Researcher: The target is the mRNA interferase MazF from Actinomycetes, possibly one domain of it: MVNPRFGEVWNAPSGSVLPGGMLCLIVSSDDFNRIRRQYVIVEVVADQLSGDAIICDLGPIGVALTGAPFTVGSSWFAEAESPLAVLDKPIARRAADQIRAILGP
The first working design is a nanobody, numbered sequentially along its chain: QVQLQESGGGLVQAGGSLRLSCVASGRIDSDNLMVWFRQAPGKERKFVAAIRNEKTMIAESVKGRFTISRDNAKNTVHLQMNSLKPEDTAVYYCHSLDLKTGESYWGKGTQVTVSS

Here is the predicted structure of the unmutated complex.
């Protein structure tokens, strides 16, 4: 049983709302993930596709689409073995901060 | 079709250095994400370092001791490991991911053992 954590980058499963082979970043906290067995994620792409998108630069990993978070259950990771990357803490925090900023007061 | 081969592992005393290499048998785009992972016995595989083009990321646990570099002409990625500690003992794996297609390849790993 894998244990996805905040700041980790994982493959999306085939047949998901994301294209096969695409990456996702876990942006929900470890406590939320453990307690709810749910994960808030954002898609990670190689390059920014439009100039107006809300995004977070992840260095070599790519660009997180922080303007479009969504929630998945633990079955999303049923076939996965390990994360493909783990972000530096400051970068992971920046992505989460962007998501917090799009929420209403 | 693309095969990754790690080399440079071995036995080294604490405080020593090793340089790992990962050579690809086929053409790998410089825009592929190249990642080093490590796995100690009975533990989960852990991220160590990543490089894509000229950008790098190093895991916090090895920052300041390990560096990653790429020689595109030779289709090779290196992991320079300095100031090695017994807790760095693991099998080190090289991984290549094409971010546009999702194609990925894993190497078979190279053992690094750091004695106290």
């Amino acid at each position: 049983m894998v244990n996805p954590r905040f700041g980790e980058v994982w493959n999306a499963p085939s047949g998901s709302v994301l294209p096969g082979g695409m990456l996702c970043l876990i942006v929900s906290s470890d406590d939320f993930n453990r307690i709810r067995r749910q994960y808030v994620i954002v898609e990670v792409v190689a390059d920014q596709l439009s100039g107006d998108a809300i995004i977070c630069d992840l260095g070599p990993i790519g660009v997180a689409l922080t303007g479009a978070p969504f929630t998945v259950g633990s079955s999303w990771f049923a076939e996965a073995e390990s994360p493909l990357a783990v972000l530096d803490k400051p970068i992971a925090r920046r992505a989460a901060d962007q998501i917090r900023a799009i929420l209403g007061p | 079709q693309v095969q990754l081969q790690e080399s440079g592992g071995g036995l080294v005393q604490a405080g020593g250095s090793l340089r790992l290499s990962c050579v690809a048998s086929g053409r790998i785009d410089s825009d592929n994400l190249m990642v080093w992972f490590r796995q100690a016995p009975g533990k989960e595989r852990k991220f160590v370092a990543a490089i894509r083009n000229e950008k790098t990321m190093i895991a916090e646990s090895v920052k300041g001791r390990f560096t990653i570099s790429r020689d595109n002409a030779k289709n090779t990625v290196h992991l320079q490991m300095n100031s090695l500690k017994p807790e760095d003992t693991a099998v080190y794996y090289c991984h290549s991911l094409d971010l546009k297609t999702g194609e990925s390849y894993w190497g078979k790993g190279t053992q690094v053992t750091v004695s106290s």
Everything we discuss here about structure or binding is computed; no assay stands behind it. Take Met57Phe first. What does Met57 do?

Modeller: Met57 sits in the nanobody's CDR2 and packs against the target's Pro60, Ile61 and Leu87, an apolar patch. Putting phenylalanine there is predicted to diminish binding greatly. The model no longer settles on a reliable placement, so no new contacts can be read. Both side chains are apolar, so the likelier problem is shape: a rigid ring may not fit where flexible methionine did. The working design is unchanged.

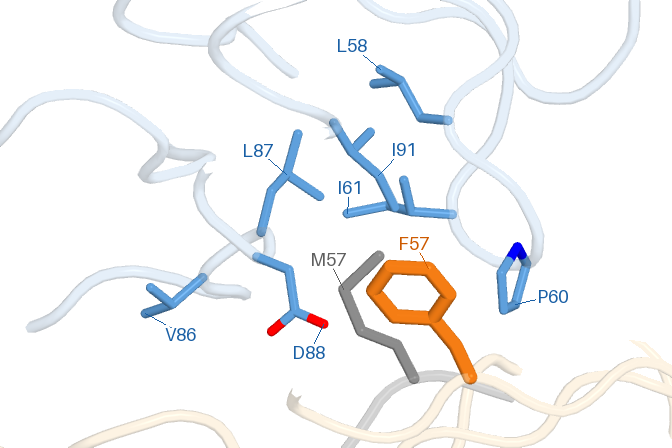
Met57Phe in close-up, with the old side chain gray, the new one orange and target residues including Pro60, Ile61 and Leu87 blue. In every panel, a dashed line is a polar contact in that particular model; the discussion ignores those that don't recur across predictions.

Researcher: Next, Arg52Trp + Leu99Met. What are those two residues touching?

Modeller: Arg52, also in CDR2, forms a salt bridge with the target's Asp47, hydrogen-bonds to the backbone of Ala46 and lies against Pro60. Leu99, in CDR3, packs on Leu23 and Ala46. The double variant ranks far worse, and its binding pose is too uncertain to interpret. Tryptophan has no positive charge to offer Asp47, which may be the main loss, but the pair doesn't separate the two mutations. We keep the working design.

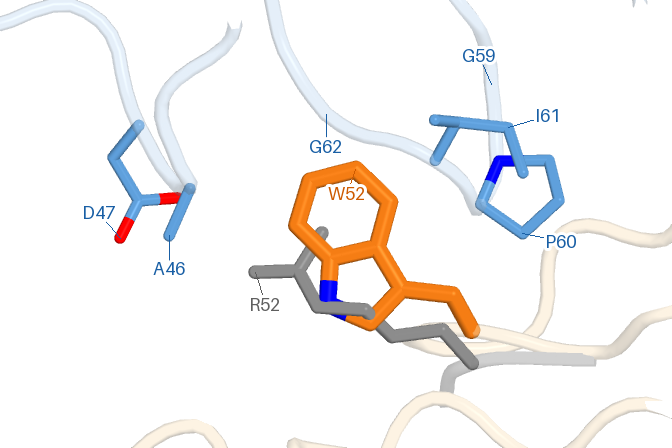
Arg52Trp laid onto the earlier design's pose, near the target's Ala46, Asp47 and Pro60.

Researcher: What about a small polar residue at the same place, Arg52Ser + Ile58Arg?

Modeller: Arg52 has the same three partners as before, while Ile58, further along CDR2, only grazes the target's Asp88. Predicted affinity decreases by a large margin, and again no dependable pose emerges. Serine is short and uncharged, so it probably can't replace the arginine's link to Asp47. The new arginine at 58 could in principle attract Asp88, yet it doesn't rescue the variant. The working design stands.

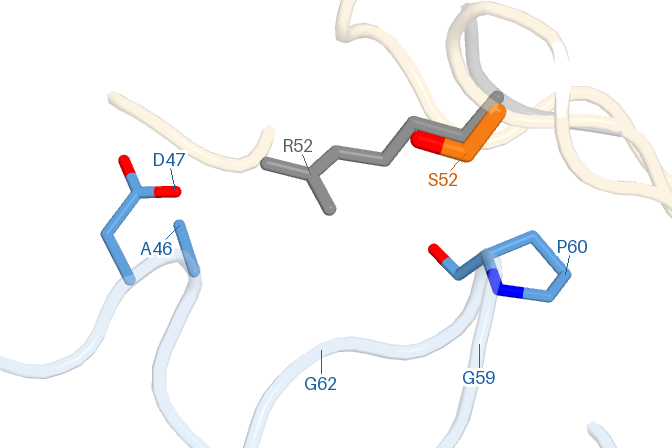
Arg52Ser laid onto the earlier design's pose, beside the target's Ala46, Asp47 and Pro60.

Researcher: Then Ile51Phe + Arg52Tyr, two aromatic residues side by side?

Modeller: Ile51 has only slight contact with the target's Pro60; Arg52 carries the salt bridge to Asp47, the hydrogen bond to Ala46's backbone and the packing on Pro60. The combination is computed to be strongly unfavorable, with no trustworthy arrangement at the interface. Tyrosine can hydrogen-bond but is neutral, so losing the charge opposite Asp47 is a plausible cause. The bulk added at 51 may contribute too. Nothing is carried forward.

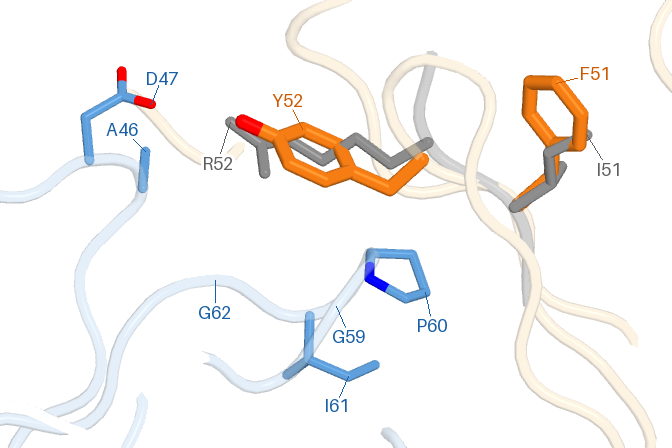
Ile51Phe and Arg52Tyr laid onto the earlier design's pose, with the target's Asp47, Pro60 and Ile61 among the residues drawn.

Researcher: Leave Arg52 alone, then. Lys55Trp + Leu99Met?

Modeller: Lys55, in CDR2, pairs its charge with the target's Asp57 and packs on Gly59 and Pro60. Leu99 covers Leu23 and Ala46 from CDR3. This variant also ranks far worse, without a pose firm enough to describe. Tryptophan gives up the positive charge facing Asp57, a likely cost, but Leu99Met could share the blame. We stay with the working design.

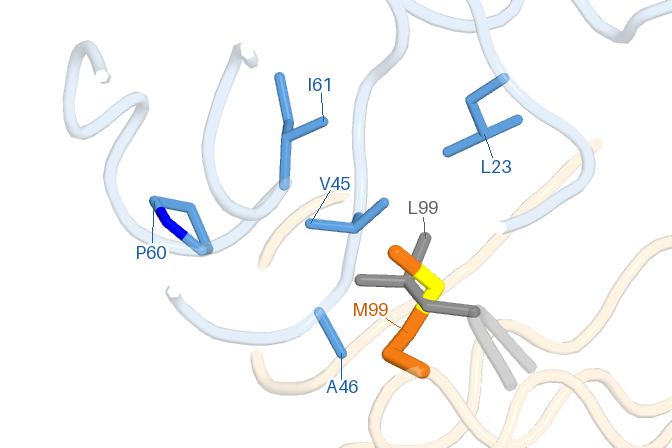
Leu99Met in close-up, with the target's Leu23 and Ala46 among the residues drawn.

Researcher: Now Asn32Ile + Lys100Tyr. Do either of the originals matter?

Modeller: Not much, by their contacts. Asn32, in CDR1, has no lasting contact with the target, and Lys100, in CDR3, lies only lightly against Ala46 and Asp47. With both mutations, the modelled interface improves plainly. Tyr100 now packs on Ala46 and hydrogen-bonds to Asp47, while the binder's Asp31 is no longer held close to the like-charged Asp47. Tyrosine suits this spot, probably because it offers both a ring and a polar group. Ile32 still touches nothing on the target, so its share is unclear. Both mutations enter the working design.

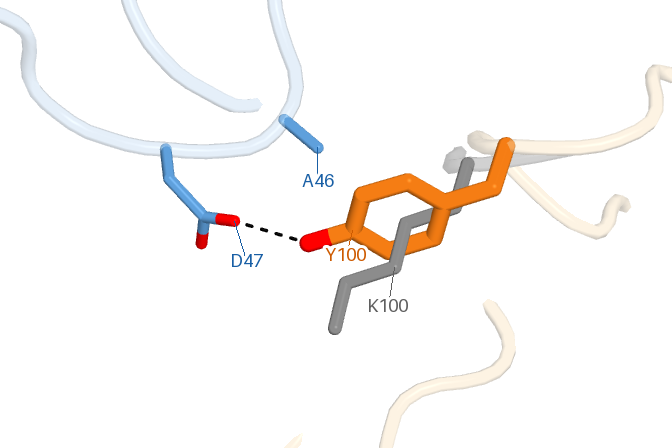
Lys100Tyr in close-up, beside the target's Ala46 and Asp47.

Researcher: With that as the base, how does His95Lys + Tyr100Arg fare?

Modeller: His95, in CDR3, just meets the target's Leu84, and Tyr100 has the Ala46 and Asp47 contacts we just described. Predicted affinity decreases, though less drastically than in the earlier failures. Lys95 packs on Leu84, but Arg100 leaves its former partners and makes only slight contact with Met22. Asp31 is also back near Asp47, an unfavorable pairing of negative charges. Losing tyrosine's contacts is the likely reason, though the two mutations weren't separated. Tyr100 and His95 stay.

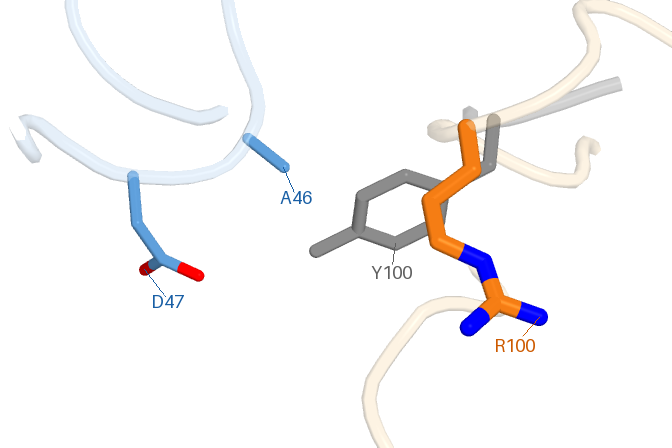
Tyr100Arg in close-up, beside the target's Ala46 and Asp47.

Researcher: A single mutation next: Leu97Phe.

Modeller: Leu97 is a CDR3 residue packed on the target's Leu23 and Leu84. The phenylalanine variant ranks better, a plain gain that belongs to this mutation alone. Phe97 touches the same two leucines, and Arg52 gives up its packing on Ala46. The contact list doesn't grow, so the reason has to be tentative: a larger apolar ring may cover the two leucines more fully. Phe97 joins the working design.

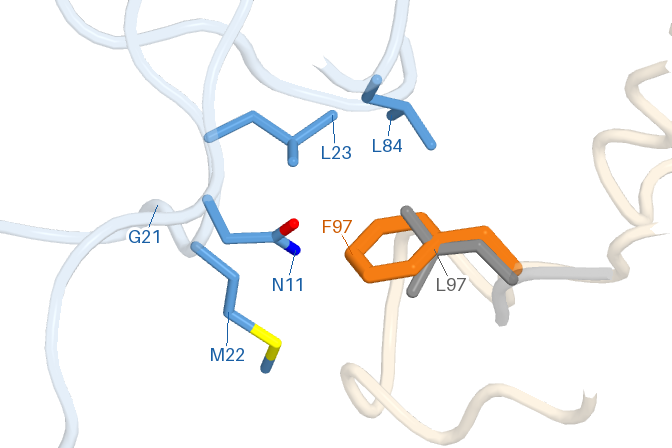
Leu97Phe in close-up, with the target's Leu23 and Leu84 among the residues drawn.

Researcher: Does either position tolerate a different apolar side chain? Arg52Ile + Phe97Met?

Modeller: Arg52 currently hydrogen-bonds to the backbone of Ala46 and packs on Pro60, and Phe97 holds Leu23 and Leu84. Together the mutations are predicted to diminish binding severely, and the model can't place the binder with confidence. Isoleucine might still cover Pro60, but it can neither carry a charge nor form that side-chain hydrogen bond. How much Phe97Met adds can't be told. The working design keeps Arg52 and Phe97.

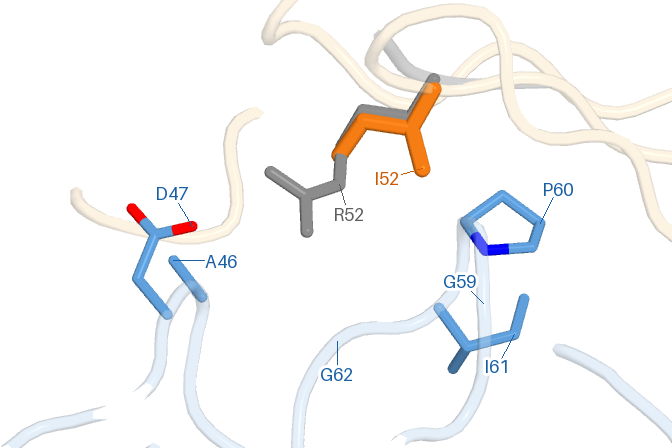
Arg52Ile laid onto the earlier design's pose, near the target's Ala46, Asp47 and Pro60.

Researcher: And a subtle one, Val35Ile?

Modeller: Val35, in CDR1, brushes against the target's Leu84. Predicted binding is essentially unchanged. Ile35 does pack on Leu84, but Leu33 loses its own packing there, so one contact seems to be traded for another. The mutation isn't adopted, and Val35 remains.

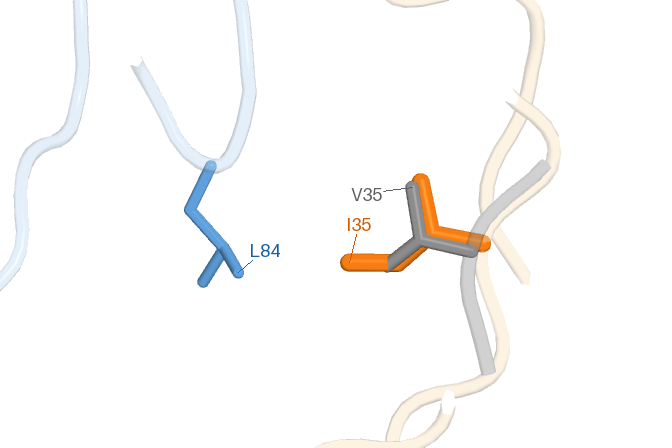
Val35Ile in close-up, beside the target's Leu84.

Researcher: Back to position 57, with a partner: Met57Leu + Gly102Tyr?

Modeller: Met57 still packs on Pro60, Ile61 and Leu87. Gly102, in CDR3, has only marginal contact with Met22. The pair is computed to be favorable, a plain improvement. Leu57 keeps all three of methionine's contacts. Tyr102 packs on Asn11, Gly20, Gly21, Met22 and Leu23 and hydrogen-bonds to the backbone of Leu23, and Phe97 now reaches Asn11 as well. The broad new contact from Tyr102 is the likelier source of the gain, but the pair was tried only together. Both are carried forward.

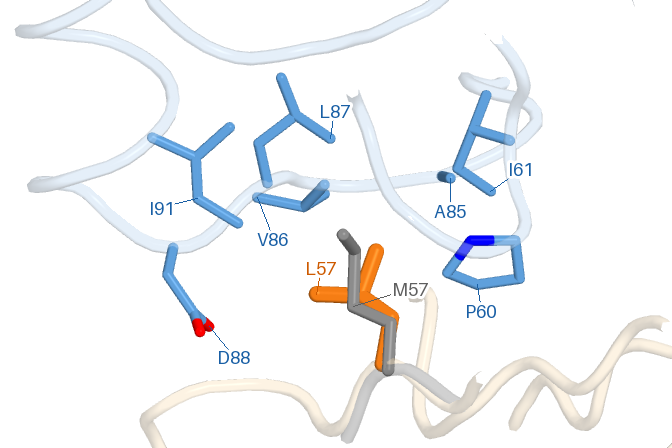
Met57Leu in close-up, with the target's Pro60, Ile61 and Leu87 among the residues drawn.

Researcher: What if position 57 becomes charged and its neighborhood bulkier: Ala50Tyr + Leu57Arg?

Modeller: Ala50, in CDR2, lies lightly against Pro60 and Ile61, while Leu57 packs on those two and Leu87. Predicted affinity falls steeply, and the pose becomes unreliable. A charged arginine is a poor match for an apolar patch, and tyrosine's size at 50 might crowd the same area. Either could be responsible. The working design doesn't change.

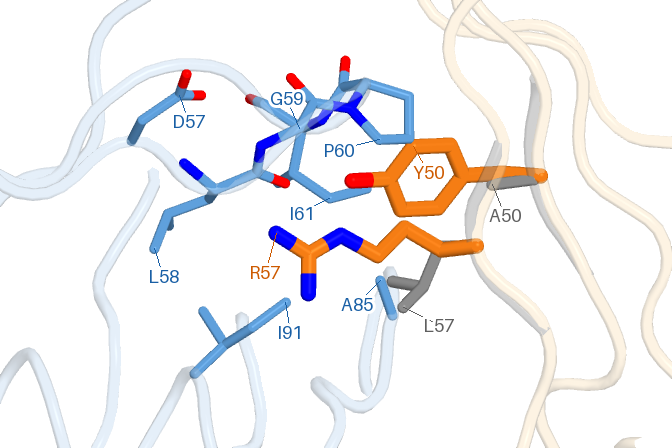
Ala50Tyr and Leu57Arg laid onto the earlier design's pose, near the target's Pro60 and Ile61.

Researcher: Then take side chains away: Leu33Gly + Arg52Gly?

Modeller: Leu33, in CDR1, packs on the target's Pro60, Ile61 and Leu84. Arg52 has its salt bridge with Asp47 and its packing on Pro60. The modelled interface deteriorates badly, to the point where no placement is convincing. Glycine has no side chain, so both sets of contacts would go at once, which is probably explanation enough. Leu33 and Arg52 are retained.

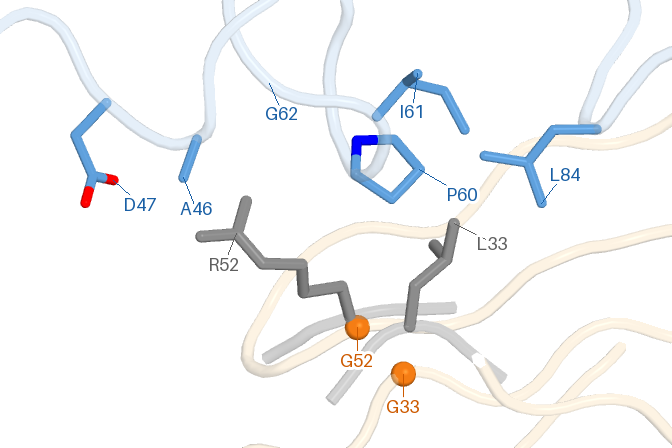
Leu33Gly and Arg52Gly laid onto the earlier design's pose, with the target's Asp47, Pro60, Ile61 and Leu84 among the residues drawn.

Researcher: Arg52Tyr + Tyr102Asp?

Modeller: Arg52 bridges to Asp47 and rests on Pro60; Tyr102 spans Asn11 to Leu23 through the contacts listed earlier. This variant ranks far worse, again with no pose to rely on. Aspartate is small and charged, ill suited to replace a tyrosine lying across Met22 and Leu23, and Arg52Tyr removes the charge facing Asp47. The two effects can't be divided. We keep the working design.

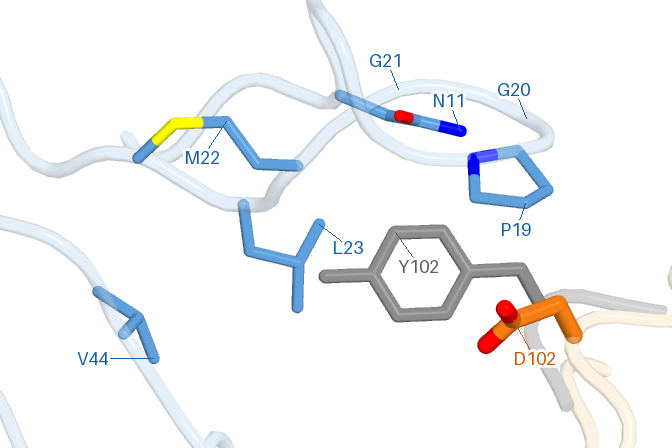
Tyr102Asp laid onto the earlier design's pose, with the target's Asn11, Gly20, Gly21, Met22 and Leu23 among the residues drawn.

Researcher: And Arg52Tyr + Leu57Gln?

Modeller: The originals are the Asp47 salt bridge and Pro60 packing of Arg52, and Leu57's grip on Pro60, Ile61 and Leu87. The pair is predicted to diminish binding by a wide margin, leaving the interface unresolved. Glutamine is polar where the target is apolar, and tyrosine is neutral where the target is negative; both mismatches may count. Neither mutation is kept.

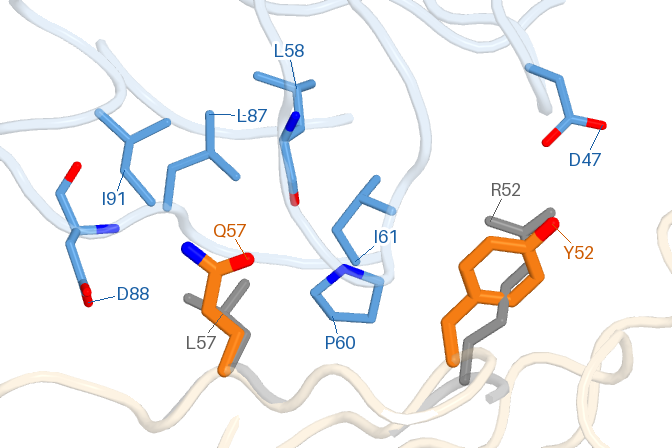
Arg52Tyr and Leu57Gln laid onto the earlier design's pose, near the target's Asp47, Pro60, Ile61 and Leu87.

Researcher: Phe97Thr + Leu99Ile?

Modeller: Phe97 packs on Asn11, Leu23 and Leu84, and Leu99 on Ala46. Binding is computed to be much less favorable. Here the contacts can be read: Ile99 still packs on Ala46, but Thr97 has no steady contact with the target. Leu33 also loses Leu84, Arg52 its salt bridge with Asp47, and Tyr102 its packing on Asn11. The small, partly polar threonine probably leaves the apolar contact unfilled, though Leu99Ile isn't cleared. The working design holds.

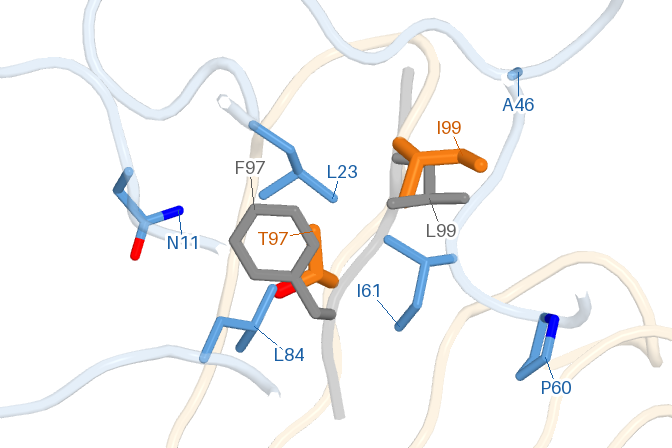
Phe97Thr and Leu99Ile in close-up, with the target's Asn11, Leu23, Ala46 and Leu84 among the residues drawn.

Researcher: Which design is the best overall?

Modeller: The one carrying Asn32Ile, Lys100Tyr, Leu97Phe, Met57Leu and Gly102Tyr. It ranks far better than the starting nanobody in the predictions, and its modelled interface is confident. Its sequence is: QVQLQESGGGLVQAGGSLRLSCVASGRIDSDILMVWFRQAPGKERKFVAAIRNEKTLIAESVKGRFTISRDNAKNTVHLQMNSLKPEDTAVYYCHSFDLYTYESYWGKGTQVTVSS

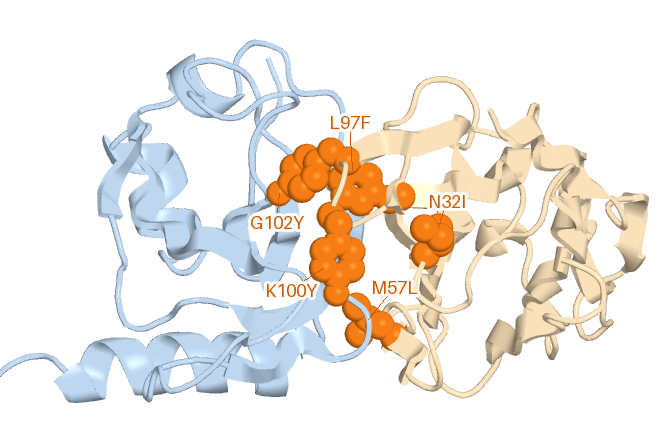
The whole final complex, with the target pale blue, the binder pale orange and the side chains that differ from the start shown as orange spheres.

Researcher: So what does this target want from a binder?

Modeller: The predictions favor apolar side chains over its apolar surface, with charge or hydrogen bonding at a few points. At 57, leucine or methionine suits Pro60, Ile61 and Leu87. Phenylalanine fails there alone, and arginine and glutamine fail in pairs. At 97, phenylalanine beats leucine by itself; methionine and threonine appear only in losing pairs. Leu33 adds apolar cover, and its one replacement, glycine, came with a change at 52.

Arg52 is best left in place, facing Asp47. Tryptophan, serine, tyrosine, isoleucine and glycine all accompany large predicted losses, but always beside another mutation, so the evidence is consistent rather than isolated. Keeping Lys55 is also favored, on thinner evidence: tryptophan was tried once, in a pair.

Tyrosine is favored at 100, near Ala46 and Asp47, and at 102, across Asn11 to Leu23, although both arrived with partners. Arginine at 100 and aspartate at 102 belong to losing pairs. Leu99 is worth keeping too, since methionine and isoleucine there occur only in losing pairs. What to avoid, then, is polar or charged groups against the apolar patch, a stiff ring at 57, and neutral replacements opposite Asp47.